Side-chain changes in a nanobody against a PepSY domain-containing protein

Target, a PepSY domain-containing protein from Rhodospirillales (possibly a single domain of it): MHRRLLLAGLMLALPARAQPLLPLPEAVRRVEARYLGRMIEAEVVPGRYHEMTPVVYELRWLTPRGDVLRIRVSAVDGALLDVNGQGMLEARRP

Starting nanobody (VHH): QVQLVESGGGLVQAGGSLRLSCAASGYTSGISNMGWYRQAPGKERELVAGITISGSIPYYADSVKGRFTISRDNAKNTVYLQMNSLKPEDTAVYYCAARVEGEISKVYWGQGTQVTVSS

In the starting model, the site centered on target Met52, in a loop following the helical Tyr49 and His50. Binder framework residues Tyr37 and Leu47 lay against this stretch, CDR2 reached target Gln19, Pro54, Val76 and Asp77, and CDR3 spanned from Met52 to Leu80, Leu81 and Asp82. Residues are numbered sequentially along each chain, with no antibody scheme. All structures and effects were obtained by computation, and none by experiment.

Variant 1. G102S replaced a CDR3 glycine that only grazed target Arg34. Modeling suggested that the binder retained its affinity, and the starting design remained the running best. Ser102 was just as marginal to the interface, so its hydroxyl apparently had little to add.

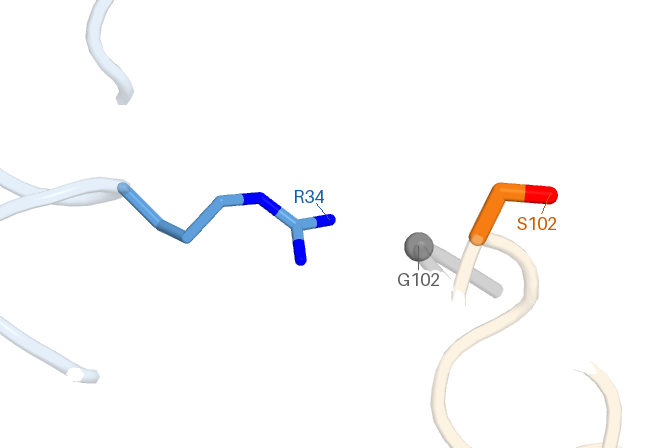
G102S near target Arg34, with the old side chain in gray, the new one in orange and target residues in blue. Here and below, any dashes link polar atoms that lie close in one sampled model; a bond that most other predictions lack is treated as absent in the text.

Variant 2. R99G removed a CDR3 side chain from a position that lay against target Met52 and Leu81 and hydrogen-bonded to the Leu80 backbone. The change was predicted to be strongly affinity-reducing and was dropped. No reliable pose emerged. Arginine offers both a long aliphatic stem and a hydrogen-bonding tip, and losing them probably removed an anchor.

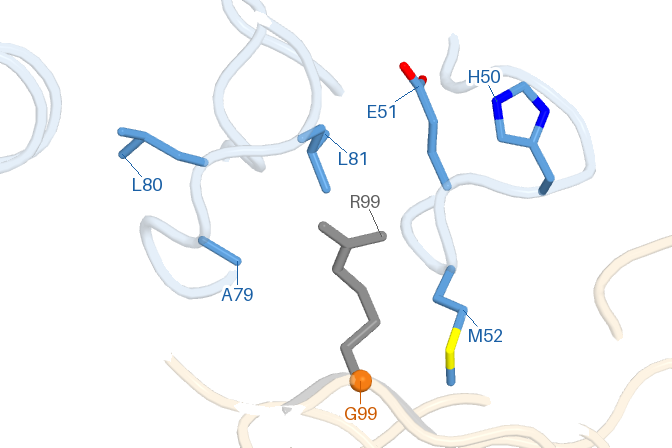
R99G, overlaid on the earlier pose, with target Met52, Leu80 and Leu81.

Variant 3. G102D put an acid in place of the glycine at the edge of target Arg34. The variant was predicted to be about as good a binder as the running best, which stayed unchanged. Asp102 made no lasting contact: a nearby opposite charge was not enough to produce a salt bridge.

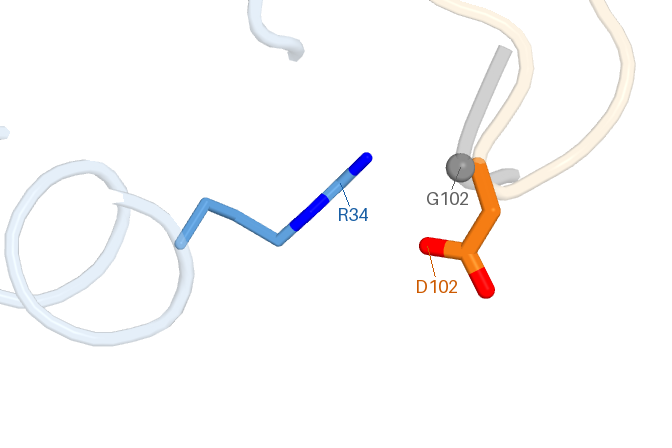
G102D near target Arg34.

Variant 4. R99V+I104L+S105V altered CDR3, where Arg99 met target Met52, Leu80 and Leu81, Ile104 rested on Leu80 and Asp82, and Ser105 hydrogen-bonded to the Leu81 backbone. The binder was now expected to bind far less readily, and the set was discarded. The complex could not be modeled with confidence. Given variant 2, losing Arg99 may have sufficed, leaving the other changes unjudged.

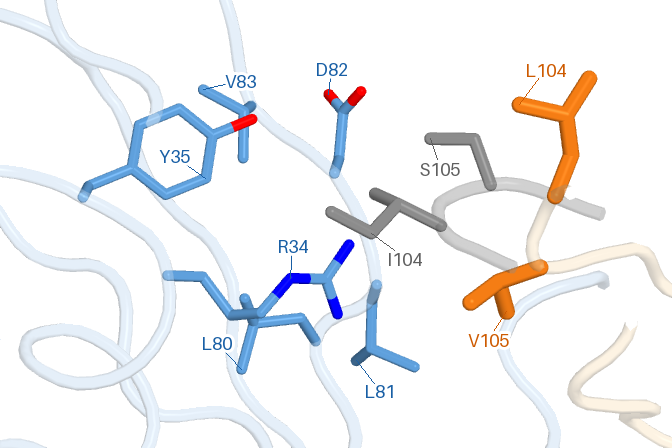
I104L and S105V, overlaid on the earlier pose, with target Leu80, Leu81 and Asp82.

Variant 5. T52V+E103W+V107S changed Thr52 in CDR2, which touched target Asp77, and two CDR3 residues: Glu103, which had no stable partner, and Val107, which touched target Met52. This binder was predicted to outbind the running best and replaced it. Trp103 lay against target Arg34 and Arg92, hydrogen-bonded to Tyr35, and bonded through its backbone to Arg34. Ser107 added a hydrogen bond to the His50 backbone while staying on Met52, and Val52 still touched Asp77.

Binder Arg99 also traded its Leu80 bond for bonds to the Glu51 and Met52 backbone and a salt bridge with Asp77, while Ser105 lost its bonds to Leu81. An indole suits arginine-rich surfaces, but no one change could be credited.

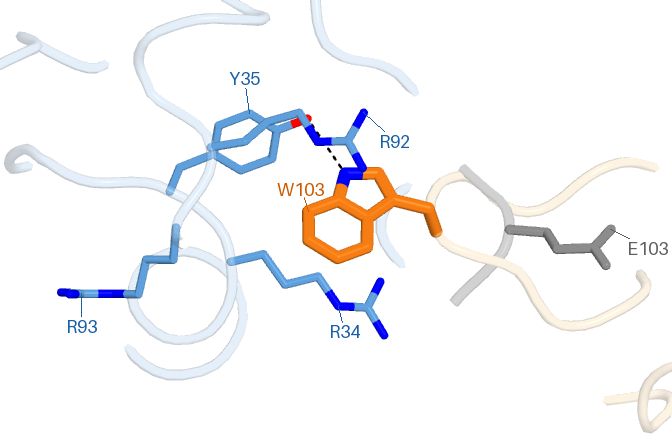
E103W with target Arg34, Tyr35 and Arg92.

Variant 6. Y59F+G102L+W103F changed CDR2 Tyr59, which touched target Pro54 and hydrogen-bonded to the Met52 backbone, along with Gly102 beside Arg34 and Trp103 on Arg34, Tyr35 and Arg92. Modeling suggested a loss of affinity, and the running best stood. Both phenylalanines still packed against the target, but the hydrogen bonds to Met52 and Tyr35 were gone, and Leu102 hardly reached Arg34. Those lost bonds may have outweighed a new salt bridge from binder Glu101 to Arg34 and a bond from Ser105 to the Leu80 backbone.

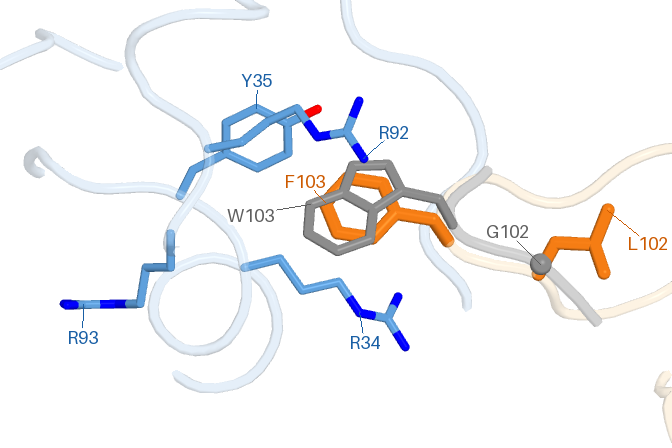
W103F and G102L with target Arg34, Tyr35 and Arg92.

Variant 7. N33V replaced a CDR1 asparagine that touched target Met52 and hydrogen-bonded to its backbone. The change was computed to be affinity-enhancing and was carried forward. Val33 kept only the packing, and binder Lys65 came near the like-charged target Arg17. A nonpolar neighbor may have suited the methionine better than an amide, which is costly to strip of water.

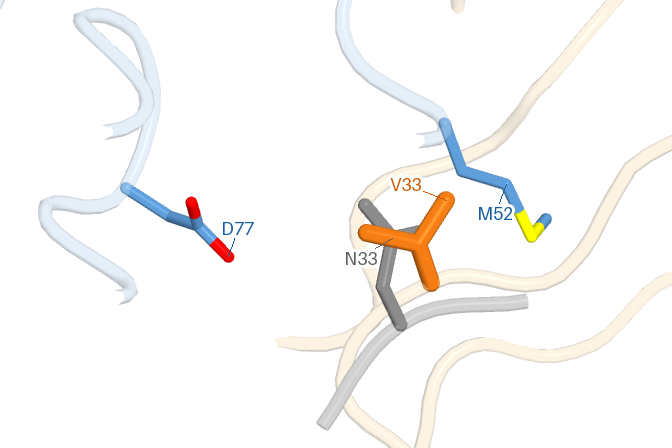
N33V with target Met52 and Asp77.

Variant 8. Y59A+A97L+A98Y truncated Tyr59, which met target Gln19, Pro54 and the Met52 backbone, and enlarged two CDR3 alanines, Ala97 against Met52 and Ala98 scarcely touching it. The variant was predicted to be a much worse binder than the running best and was set aside. Ala59 lost contact, Leu97 reached His50 as well as Met52, and Tyr98 remained marginal. The pose shifted, taking binder Tyr37 and Arg99 off the Met52 side chain. Crowding and the missing ring could both have contributed.

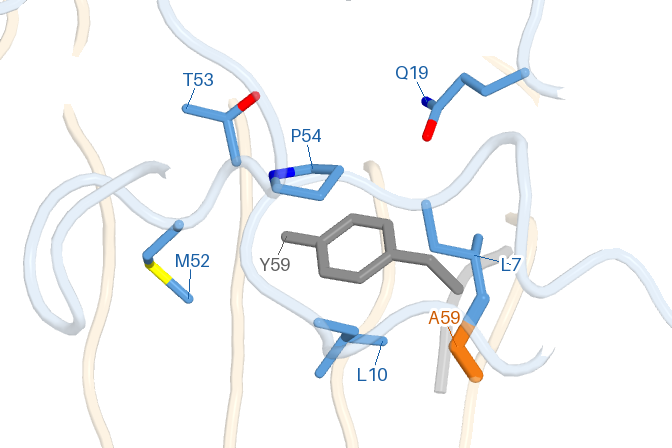
Y59A with target Gln19, Met52, Thr53 and Pro54.

Variant 9. P58I replaced a CDR2 proline that brushed target Gln19. The binder was expected to bind much as before, and the change was not kept. Ile58 also only brushed Gln19, suggesting that this side chain lay outside the working interface.

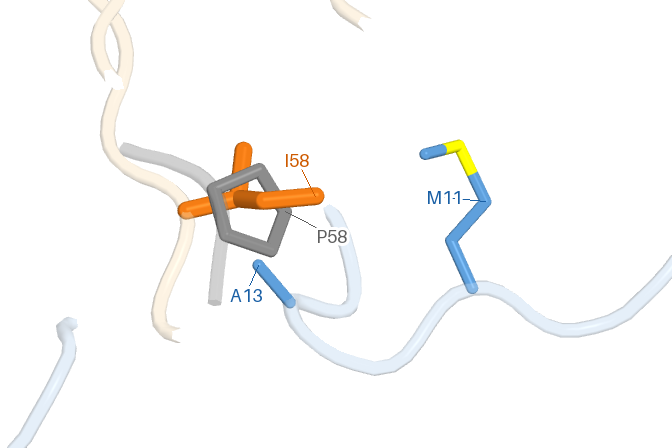
P58I, with the old binder overlaid on the new pose, near target Met11 and Ala13.

Variant 10. R99Y exchanged the arginine that bonded to the target Glu51 and Met52 backbone, lay along Met52 and Leu81, and paired with Asp77. This binder was predicted to fall far short of the running best and was dropped. It had no dependable pose. Bulk evidently could not stand in for a flexible, positively charged side chain.

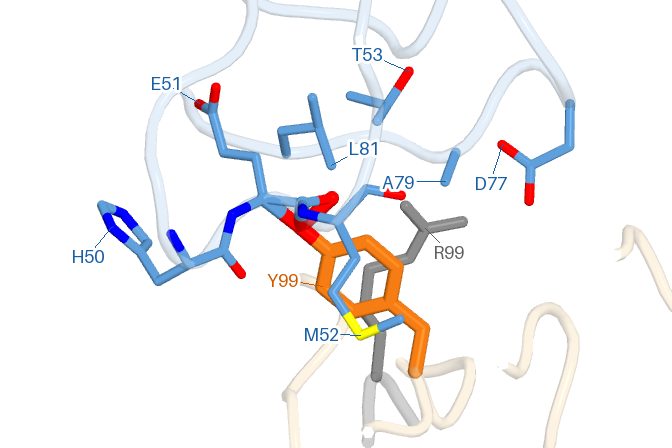
R99Y with target Glu51, Met52, Asp77 and Leu81.

Variant 11. S105A removed the hydroxyl from a CDR3 serine that by now shared a backbone-to-backbone hydrogen bond with target Leu80. Modeling suggested a gain in affinity, and the variant became the running best. Ala105 kept that bond, and binder Lys65 was no longer close to target Arg17. A methyl may sit more comfortably beside the target's leucines, though the local contacts did not explain the gain.

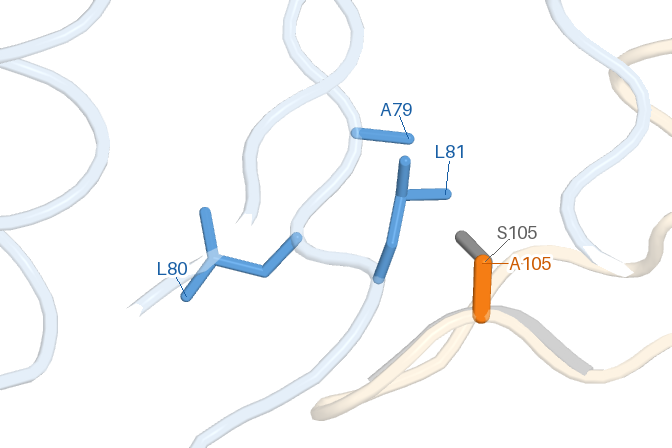
S105A with target Ala79, Leu80 and Leu81.

Variant 12. P58I was made again in the new background, where Pro58 still only skimmed target Gln19. The change was computed to be roughly affinity-neutral and was not retained. Ile58 had no persistent contact, and although neighboring Ile57 reached target Val76, this brought no clear benefit.

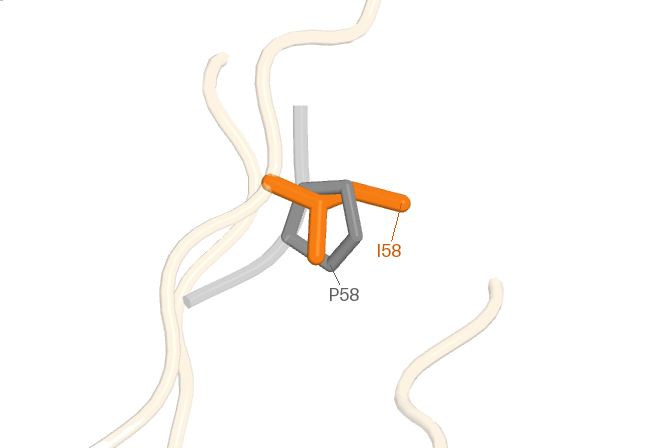
P58I, with no target residue close enough to be drawn.

Variant 13. I104K placed a charge where CDR3 Ile104 nestled against target Leu80, Leu81 and Val83. The variant was predicted to be a far worse binder than the running best and was discarded. Lys104 formed a salt bridge with Asp82 but left the hydrophobic patch. Binder Val33 and Ser107 also lost their packing with Met52, and Trp103 its bond to Tyr35. The ion pair, even with added CDR2 contacts, apparently could not repay these losses.

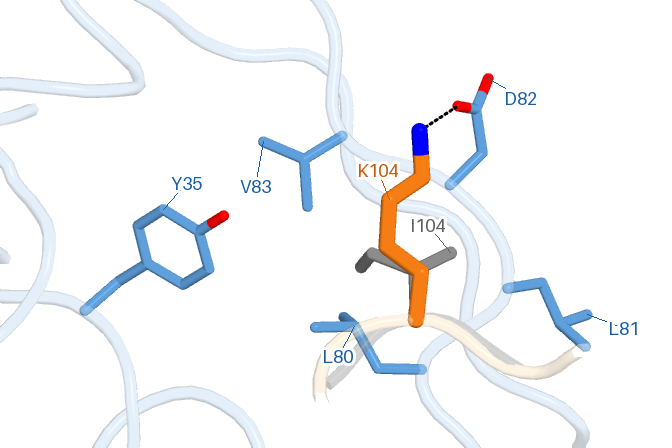
I104K with target Leu80, Leu81, Asp82 and Val83.

Variant 14. G35L+R99K+S107A changed three neighbors of target Met52: CDR1 Gly35, which hardly touched it, Arg99, which also held Glu51, Asp77 and Leu81, and Ser107, which bonded to the His50 backbone. The binder was expected to bind far less readily, and none of the changes was kept. Lys99 preserved the backbone bonds and salt bridge but lost Leu81, and Ala107 lost the His50 bond. Leu35 pressed against Met52 while Val33 moved off it toward Asp77. This suggested crowding, although the effects could not be separated.

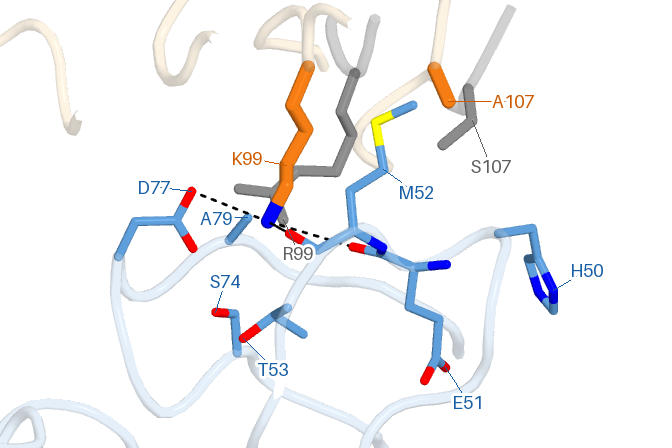
R99K and S107A with target His50, Glu51, Met52 and Asp77.

Variant 15. G35A added only a methyl to the glycine bordering target Met52. This binder was predicted to underperform the running best, so glycine stayed. Ala35 made no more contact than before, leaving the loss unexplained by the contacts. Taken with variant 14, it hinted that this position had little room for a side chain.

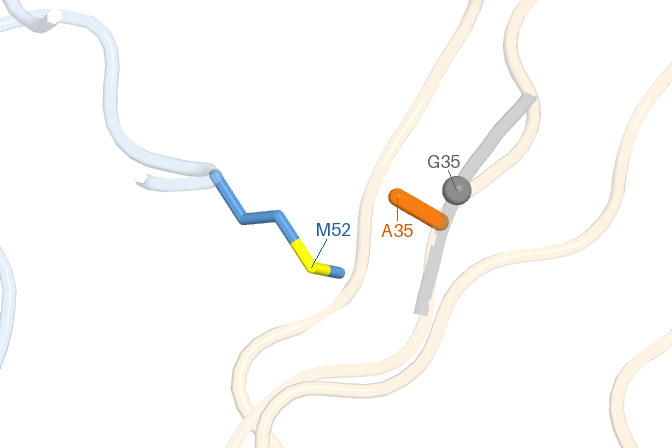
G35A beside target Met52.

Variant 16. G55N replaced a CDR2 glycine with no regular target contact. Modeling suggested that the binder gained affinity, and the change was carried forward. Asn55 itself only grazed target Gln19 and Pro20, but binder Ile57 gained a backbone hydrogen bond to Gln19 and packing against Pro20, and Val52 met Val76. The benefit was probably indirect, through a better-seated CDR2 loop.

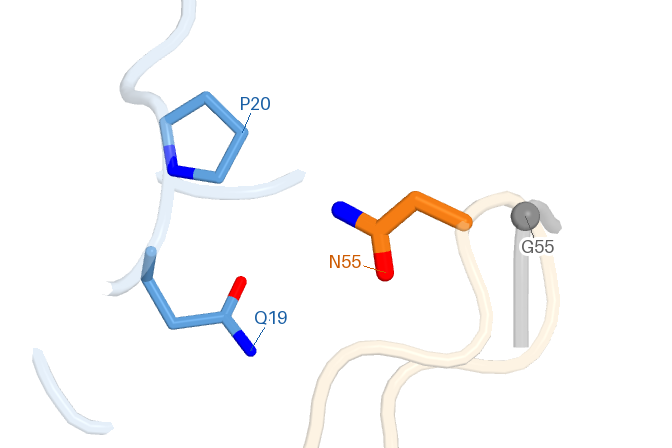
G55N with target Gln19 and Pro20.

Variant 17. Y59P replaced the tyrosine lying against target Gln19 and Pro54 and bonded to the Met52 backbone. The change was predicted to be affinity-reducing and was dropped. Pro59 made no lasting contact, and binder Val52 came off Val76 and Ile57 off Gln19 and Pro20. Proline probably both removed an anchor and disturbed CDR2, which new contacts from Ser56 and Ile104 did not offset.

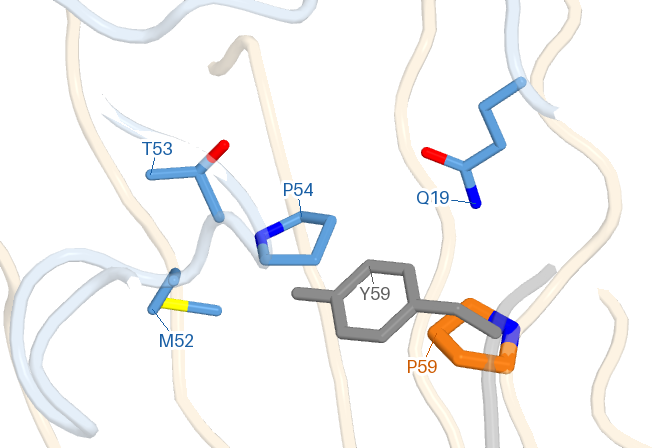
Y59P with target Gln19, Met52, Thr53 and Pro54.

The best design overall was variant 16, carrying N33V+T52V+G55N+E103W+S105A+V107S. Its interface was modeled with confidence, and it was predicted to bind far better than the starting nanobody.

Final sequence: QVQLVESGGGLVQAGGSLRLSCAASGYTSGISVMGWYRQAPGKERELVAGIVISNSIPYYADSVKGRFTISRDNAKNTVYLQMNSLKPEDTAVYYCAARVEGWIAKSYWGQGTQVTVSS

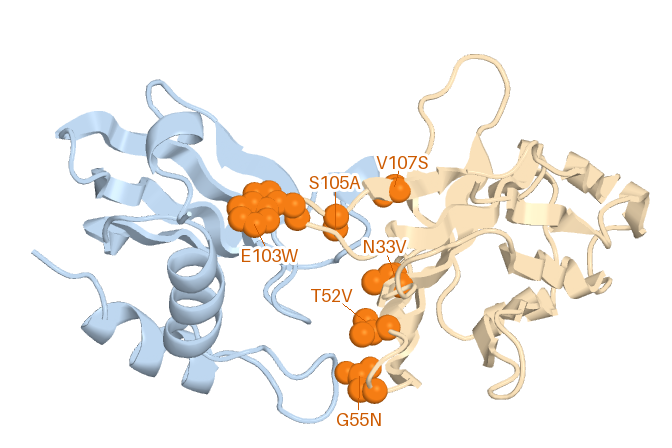
The final complex, with the target in pale blue, the binder in pale orange and side chains that differ from the start as orange spheres.

The predictions favored a binder that surrounded target Met52 with small side chains, Val33 and Ala97, while Gly35 left space and Arg99, Tyr59 and Ser107 hydrogen-bonded to the backbone from His50 to Met52. Arg99, which also paired with target Asp77, appeared especially hard to replace. Framework Tyr37, Arg45 and Trp109 covered target Tyr49, though they were never varied.

Around this center, the models favored hydrophobic Ile104 on target Leu80 and Leu81, alanine at binder position 105, and Asn55 with CDR2 seated against target Gln19 and Pro20. Trp103 supplied a hydrogen-bonding aromatic ring for target Arg34, Tyr35 and Arg92, although neither it nor Val52 nor Ser107 was tested alone. The single changes at binder positions 58 and 102 made little difference. The predictions argued against losing Arg99 or Tyr59, adding bulk at position 35, and trading the hydrophobic contact at position 104 for a salt bridge.